Designing a small binder for a MarR family regulator

How can a small protein grip a helical surface where methionine, alanine and phenylalanine lie beside charged arginine and glutamate? That is the problem posed by this site on a MarR family transcriptional regulator from Burkholderiales.

Target sequence: MATKKKLPLEHWISYRFGLVASRVGAVMSARYVSQHGLTMPAWRSLAVIARFGPLSAGELGAKTSSDPYRVVRAIDLLVKRGLITREPDPQDRRRARLELTKAGRALYEEIEQGAMANEMFLRAGLTPAEVRALDSILTRIDAQAQALAQGVPDLAEPEE

Starting binder, 69 residues: MFFFFRRFMRRNRDRDERRRFLRNLLDAFEEFFGDRYDREELARRFENFFGEAFRDFDDFQEVLREYRR

A model of the two together, with the target as the first chain:
């Protein structure tokens, strides 16, 4: 028998985050990313390397919350396109050191313009006070999500 | 360049709503660049970035004048 619930699915935090993330990601892919032959994981990897590089593949995986297979595929695509370099780390030869090339920096900066426009458009729908509150709320929810993930042996990624 | 900004403004006939959107947009722009530039330079860069999209809206220059004060 069906049980009547006070909190319908469309108001679940977990459902809403997934839906909003999918919508924003789809716009980003369609307007700015796919026309350059990049997948969204490759774009995210490029952006993380731009912000935090040089770094290892392991560090990239951690910052993108991607499974190792998707990280390797993203790295391979970016290397093939001449957008990043992959060299053995002088301090640990078992690790790759990932850096943007000049071409990678140029492409990142081009795509970043669209990403920034999208972000500014989303923020413009909110007051400064609402943006600050949202930042605080997201920080607390993320902490709960990290706590929820503890004790799950294989889970390195959030919901896709 | 980013025509969805212009489209939003054209479809919003409420002047107060348009001005609120523009003020919030300027605040968002400031979040990206505000620690690097003084107020006048930030206003100039905001105008350069959005000027073409909003050139037909007096609200745009009015919001910039308010910010520069």
């Amino acid at each position: 028998m069906a049980t009547k619930k006070k909190l319908p699915l469309e108001h679940w935090i977990s459902y809403r985050f997934g839906l909003v993330a999918s919508r924003v990601g789809a716009v980003m892919s369609a307007r700015y990313v796919s026309q350059h032959g990049l997948t969204m994981p490759a774009w995210r990897s490029l952006a993380v390397i731009a912000r935090f590089g040089p770094l290892s593949a392991g560090e990239l995986g951690a910052k993108t919350s991607s499974d190792p297979y998707r990280v390797v595929r993203a790295i391979d695509l970016l290397v093939k396109r001449g957008l990043i370099t992959r060299e053995p780390d002088p301090q640990d030869r078992r690790r790759a050191r990932l850096e943007l090339t000049k071409a990678g920096r140029a492409l990142y900066e081009e795509i970043e313009q669209g990403a920034m426009a999208n972000e500014m458009f989303l923020r413009a729908g909110l007051t400064p006070a609402e943006v600050r509150a949202l930042d605080s709320i997201l920080t607390r929810i993320d902490a709960q999500a990290q706590a929820l993930a503890q004790g799950v042996p294989d889970l390195a990624e959030p919901e896709e | 360049m980013f025509f969805f900004f212009r489209r939003f403004m054209r479809r919003n006939r409420d002047r107060d709503e348009r001005r609120r959107f523009l003020r919030n947009l300027l605040d968002a722009f400031e979040e990206f660049f505000g620690d690097r530039y003084d107020r006048e330079e930030l206003a100039r860069r905001f105008e350069n970035f959005f000027g073409e999209a909003f050139r037909d809206f007096d609200d745009f220059q009015e919001v910039l004048r308010e910010y520069r004060r």

All structures here are computed models, and the binding outcomes are predicted from them, not measured. Each mutant is made from the running best, initially the starting binder, and substitutions always refer to the binder.

Q: F5 in helix 1 rests on target A117 and F121, and A28 in helix 2 on target M120 and R123. Does F5Y with A28K make the association less stable?

A: Yes, it is predicted to be much less stable, and the starting binder stays. No reliable binding arrangement emerges. Burying a new hydroxyl or a long, charged lysine could be responsible.

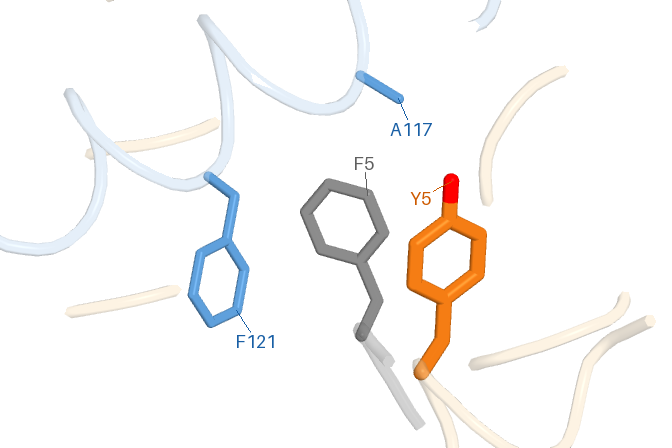
F5Y laid onto the earlier pose near target A117 and F121, with the old side chain gray, the new one orange and target residues blue. These views use one predicted model apiece and draw its polar contacts as dashes; some don't hold up in repeat predictions, and the text doesn't count them.

Q: R7 in helix 1 lies near the likewise positive target R31, and D27 in helix 2 touches target P128. How do R7E and D27S change affinity?

A: They probably raise it, by the prediction, and this mutant becomes the running best. E7 makes no lasting target contact, and S27 only grazes P128. Relief of charge repulsion is a plausible reason, though neither substitution is tested alone.

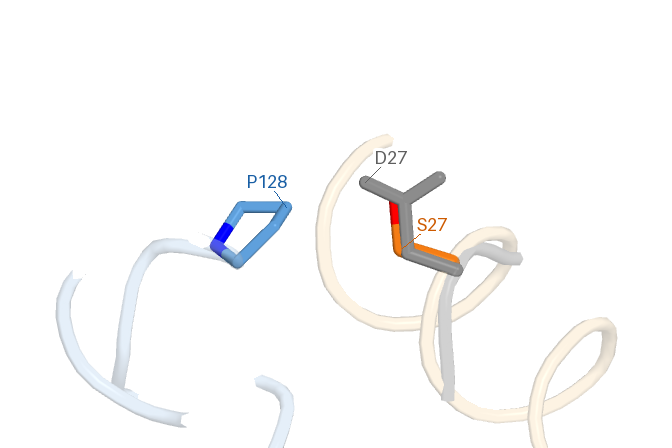
D27S beside target P128.

Q: F33 in helix 2 lies against target M116, and F50 in helix 3 against target M120. Tighter or looser binding after F33K and F50M?

A: Far looser in the model, so neither is kept. K33 leaves M116, and M50 hardly reaches M120. Binder E31 gains a salt bridge to target R123 and binder F49 reaches M116, but these apparently cannot replace the lost aromatic packing.

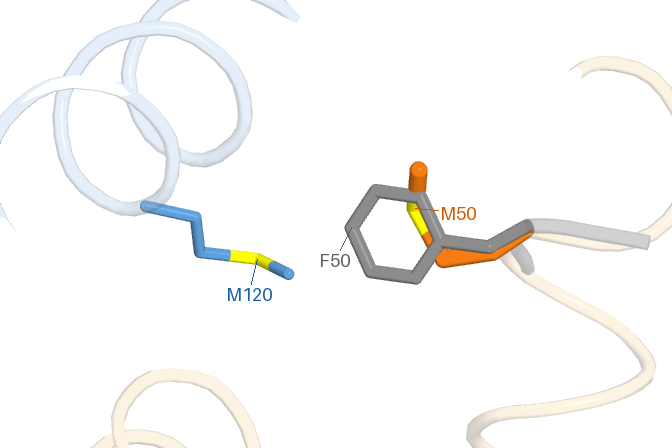
F50M beside target M120.

Q: F4 in helix 1 contacts target R31, A117 and F121, while L25 in helix 2 covers target M120 and A124. Do F4Q and L25R undermine what the running best does well?

A: Yes, predicted binding suffers badly, and the mutant is dropped. Its placement is uncertain, but putting polar and charged groups against nonpolar surface is likely to be costly.

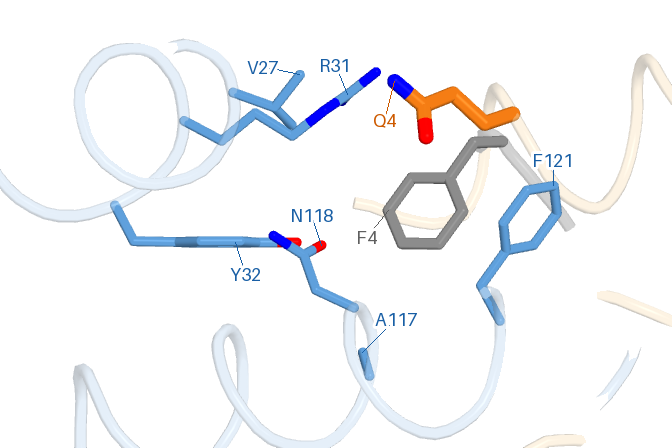
F4Q laid onto the earlier pose near target R31, A117 and F121.

Q: F2, in the opening loop, touches target A117, and L25 sits on target M120 and A124. Is F2Y with L25K something I'd regret ordering?

A: Probably; computed binding gets much worse, and the running best stands. The model cannot settle on a complex. Lysine may bury an unpaired charge, although the tyrosine could also contribute.

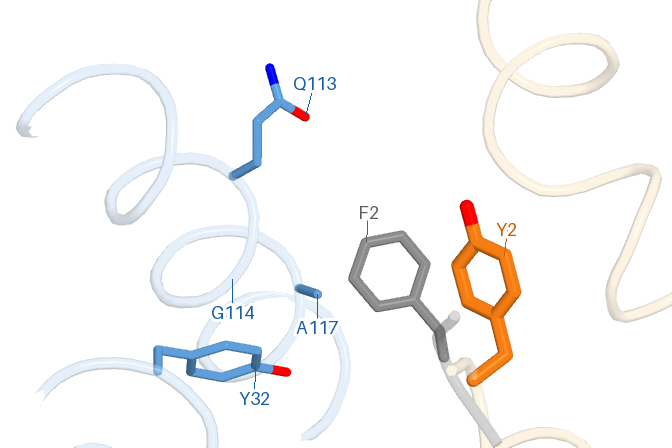
F2Y laid onto the earlier pose near target Y32, Q113, G114 and A117.

Q: In helix 2, N24 hydrogen-bonds to the backbone of target A124 and L126, and F29 presses on target M120. Is the N24L, F29Y mutant a stronger binder?

A: No, it is predicted to be far weaker and is set aside. Both new side chains keep their neighbours, but leucine cannot make the hydrogen bonds, which may explain the loss. Binder F4 also loses target A117, while binder E31 pairs with target R123.

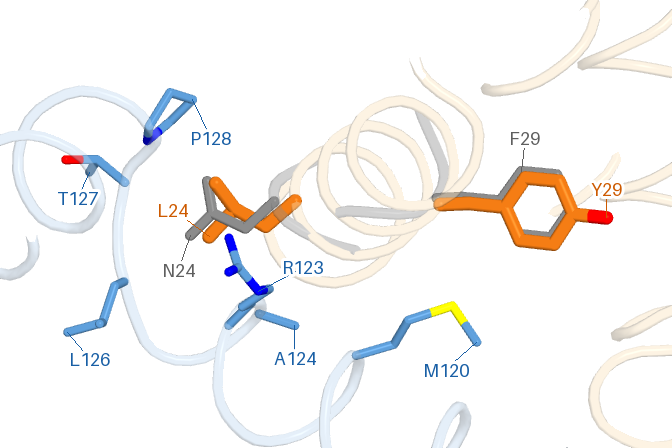
N24L and F29Y with target M120, A124 and L126.

Q: N24 bonds to the target backbone, and F32 in helix 2 spans target M116, E119 and M120. Does N24L with F32L make the association less stable?

A: Yes, modelled stability falls sharply, so neither is kept. L24 touches only A124, without hydrogen bonds, and L32 misses M116. Binder F4 again loses target A117, while binder F2 gains target Q113 and the E31 salt bridge reappears. N24L is suspect in both mutants carrying it, but is never isolated.

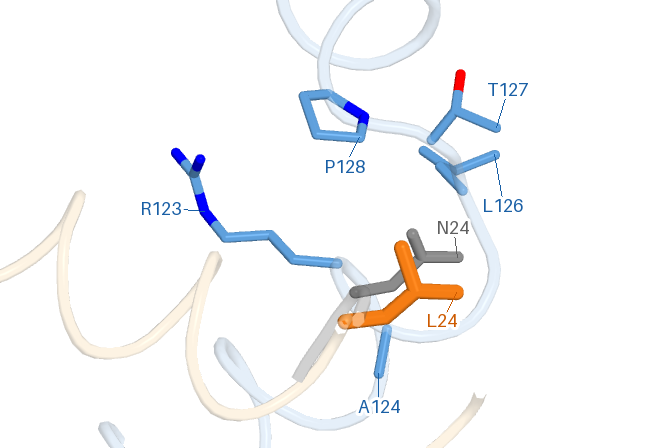
N24L near target A124 and L126.

Q: F8 in helix 1 meets target F121, and A28 tucks against target M120 and R123. How do F8L and A28L change affinity?

A: They are expected to lower it greatly, and are discarded. With no dependable complex, the cause is a guess: leucine may be too bulky at 28, or a poor replacement for the ring at 8.

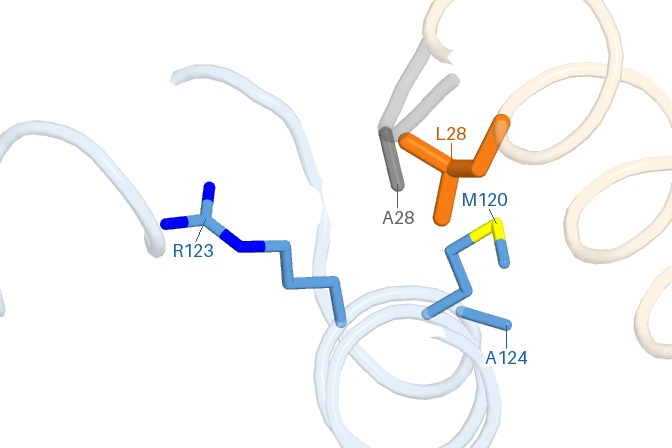
A28L near target M120, R123 and A124.

Q: F32 lies across target M116, E119 and M120, whereas A53 in helix 3 has no consistent target contact. Tighter or looser after F32Y and A53P?

A: Much looser, by prediction, and the running best holds. Binder Y32 hydrogen-bonds to target E112 but leaves E119. Binder F33 loses M116, F49 shifts from M120 to M116, and E31 bridges to target R123. Proline may distort helix 3, or the new hydroxyl may displace the packing.

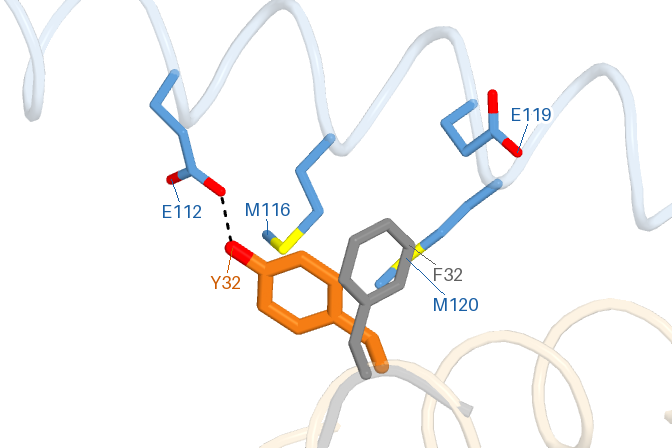
F32Y among target E112, M116, E119 and M120.

Q: F8 leans on target F121, and binder E31 in helix 2 just brushes target R123. Do F8L and E31K undermine what the running best does well?

A: Yes, severely in the model, which finds no convincing fit, so both are dropped. Losing ring contact with F121 may hurt, and lysine may repel R123.

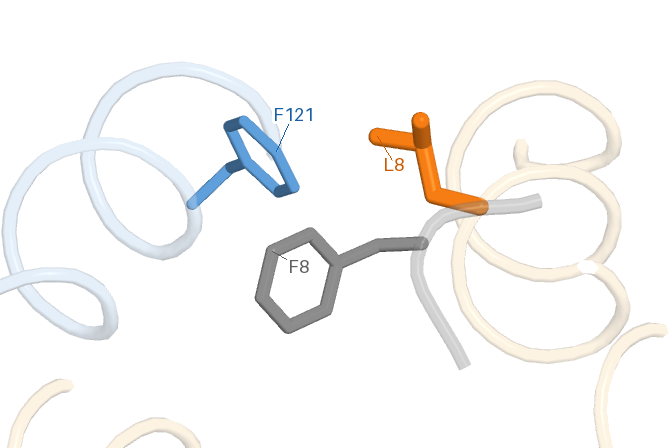
F8L beside target F121.

Q: F4 nestles among target R31, A117 and F121, and L25 against target M120 and A124. Would I regret ordering F4W with L25Y?

A: Probably; predicted binding is far worse, and the mutant is not kept. Its contacts cannot be assigned reliably. Both replacements are larger, which suggests limited room at one or both positions.

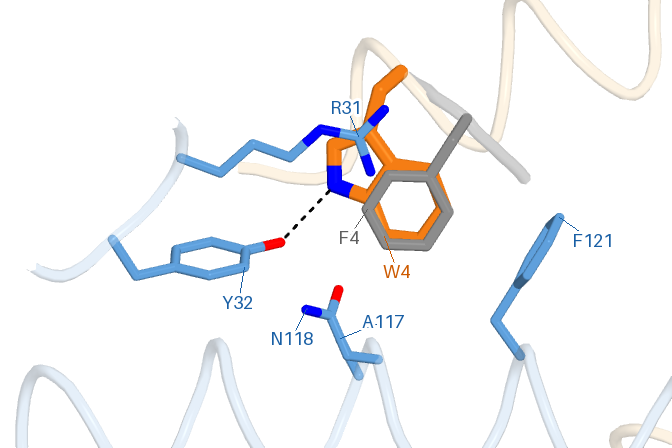
F4W near target R31, A117 and F121.

Q: F8 touches target F121, and F21 in helix 2 touches target F121 and A124. Is the F8V, F21R mutant a stronger binder?

A: No, it is computed to be much weaker, with no clear docking position, and is rejected. A short valine and a charged arginine probably cover F121 poorly.

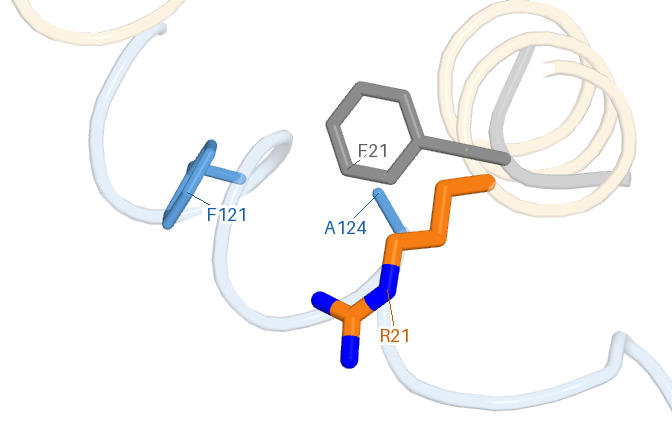
F21R near target F121 and A124.

Q: In the opening loop, M1 has no settled target contact, and F2 rests on target A117. Does M1S with F2L make the association less stable?

A: No, it is predicted to become more stable. This mutant, still carrying R7E and D27S, becomes the running best. S1 skims target Y32, and L2 only lightly meets A117. The ring at 2 appears dispensable, but these faint contacts do not explain the gain.

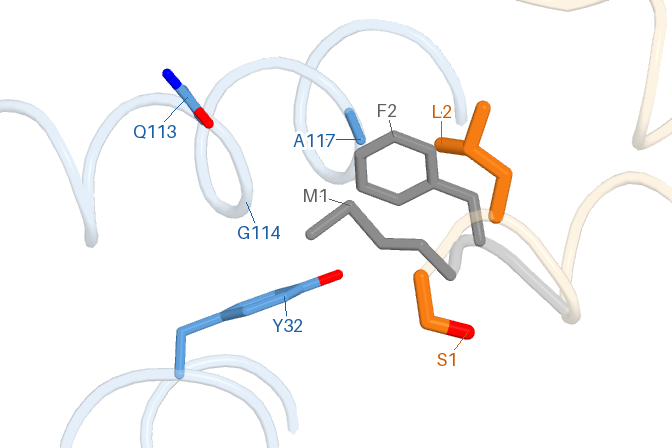
M1S and F2L near target Y32, Q113, G114 and A117.

Q: F5 covers target A117 and F121, and F32 covers target M116, E119 and M120. How do F5L and F32E change affinity?

A: They lower predicted affinity steeply, and neither is carried forward. No trustworthy complex results. Glutamate would plausibly repel E119 and suit the methionines poorly, while leucine offers less surface than a ring.

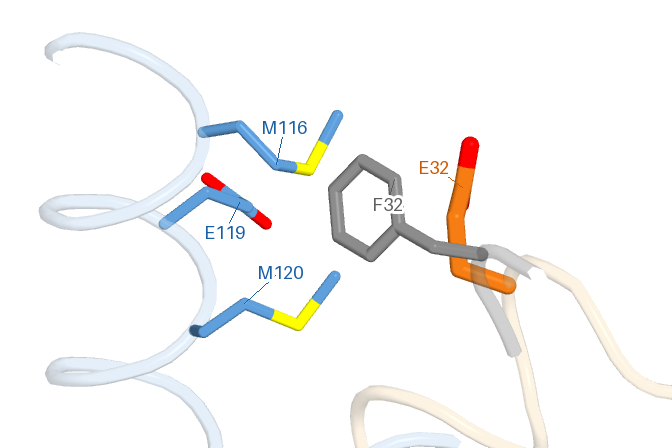
F32E near target M116, E119 and M120.

Q: F21 sits against target F121 and A124, and binder E31 is at the fringe of target R123. Tighter or looser after F21K and E31R?

A: Far looser, the model predicts, so the running best stays. The binder's position is unresolved. Lysine may bring charge onto nonpolar surface, and arginine could oppose R123.

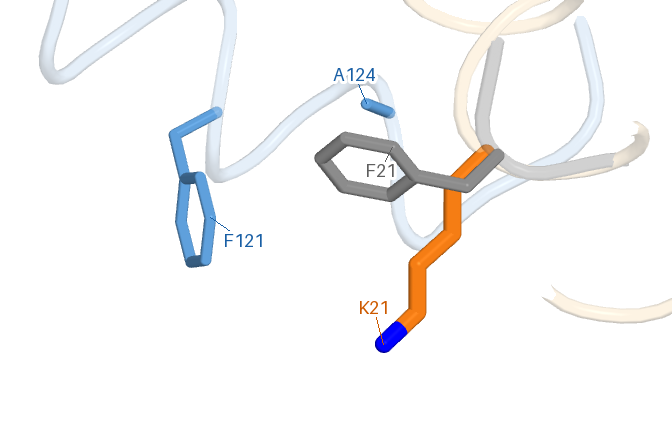
F21K laid onto the earlier pose near target F121 and A124.

Q: F4 and F5 both contact target A117 and F121, and F4 also reaches target R31. Do F4L and F5S undermine what the running best does well?

A: Yes, expected binding drops heavily, and the pair is discarded. The model gives no firm placement. Smaller side chains probably strip helix 1 of much of its nonpolar contact.

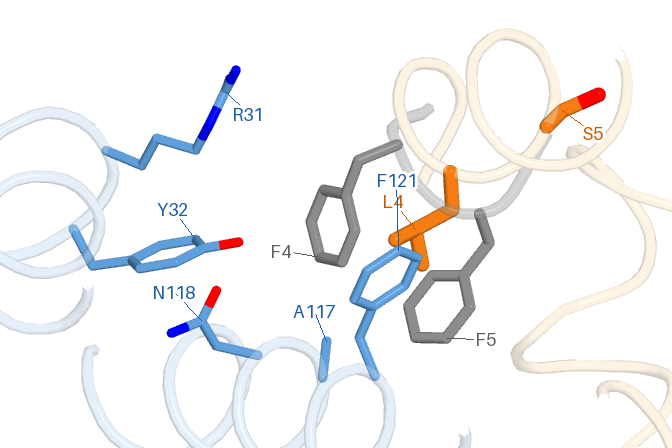
F4L and F5S near target R31, A117 and F121.

Q: F4 and F21 meet target F121 from different helices, with F4 also on target R31 and A117, and F21 on target A124. Would I regret ordering F4S with F21E?

A: Probably; modelled binding is much worse, and neither is kept. No credible arrangement is found. A small hydroxyl and a carboxylate are likely poor partners for the ring of F121.

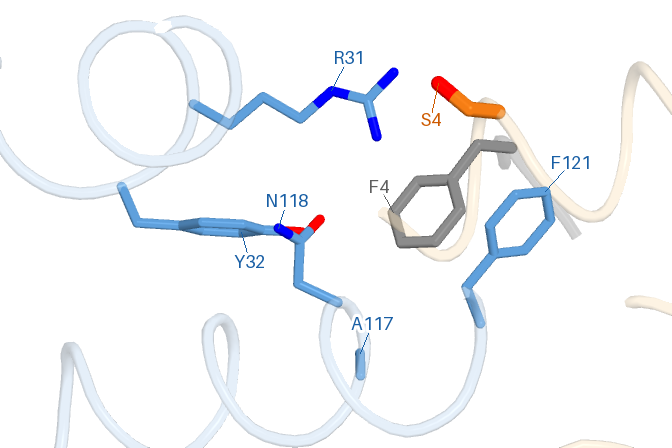
F4S laid onto the earlier pose near target R31, A117 and F121.

The overall best carries M1S, F2L, R7E and D27S. It is predicted to bind far better than the start, with a confidently modelled interface.

Final sequence: SLFFFREFMRRNRDRDERRRFLRNLLSAFEEFFGDRYDREELARRFENFFGEAFRDFDDFQEVLREYRR

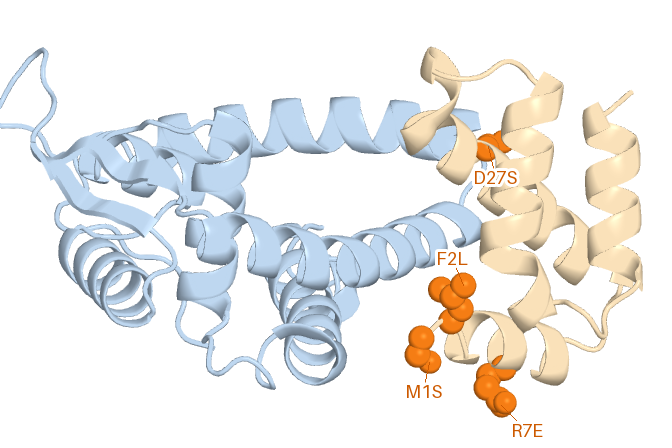
The final complex, with the target pale blue, the binder pale orange and side chains that differ from the start as orange spheres.

The predictions favor a broad nonpolar face on the binder. Phenylalanines at 4, 5, 8 and 21 gather around target F121, and those at 29, 32, 33, 49 and 50 cover the patch formed by target M116 and M120. Between them, the favored design keeps a medium-sized leucine at 25, a small alanine at 28 and an asparagine at 24 that hydrogen-bonds to the target backbone. Because substitutions come in pairs, each individual preference is an inference.

The predicted gains lie at the edges, in mutants that shrink the first two side chains, or that remove the positive charge near target R31 while placing serine at 27. The predictions argue against adding charge or bulk to the nonpolar face, trimming its rings, giving up the hydrogen bonds at 24 or putting proline in a helix.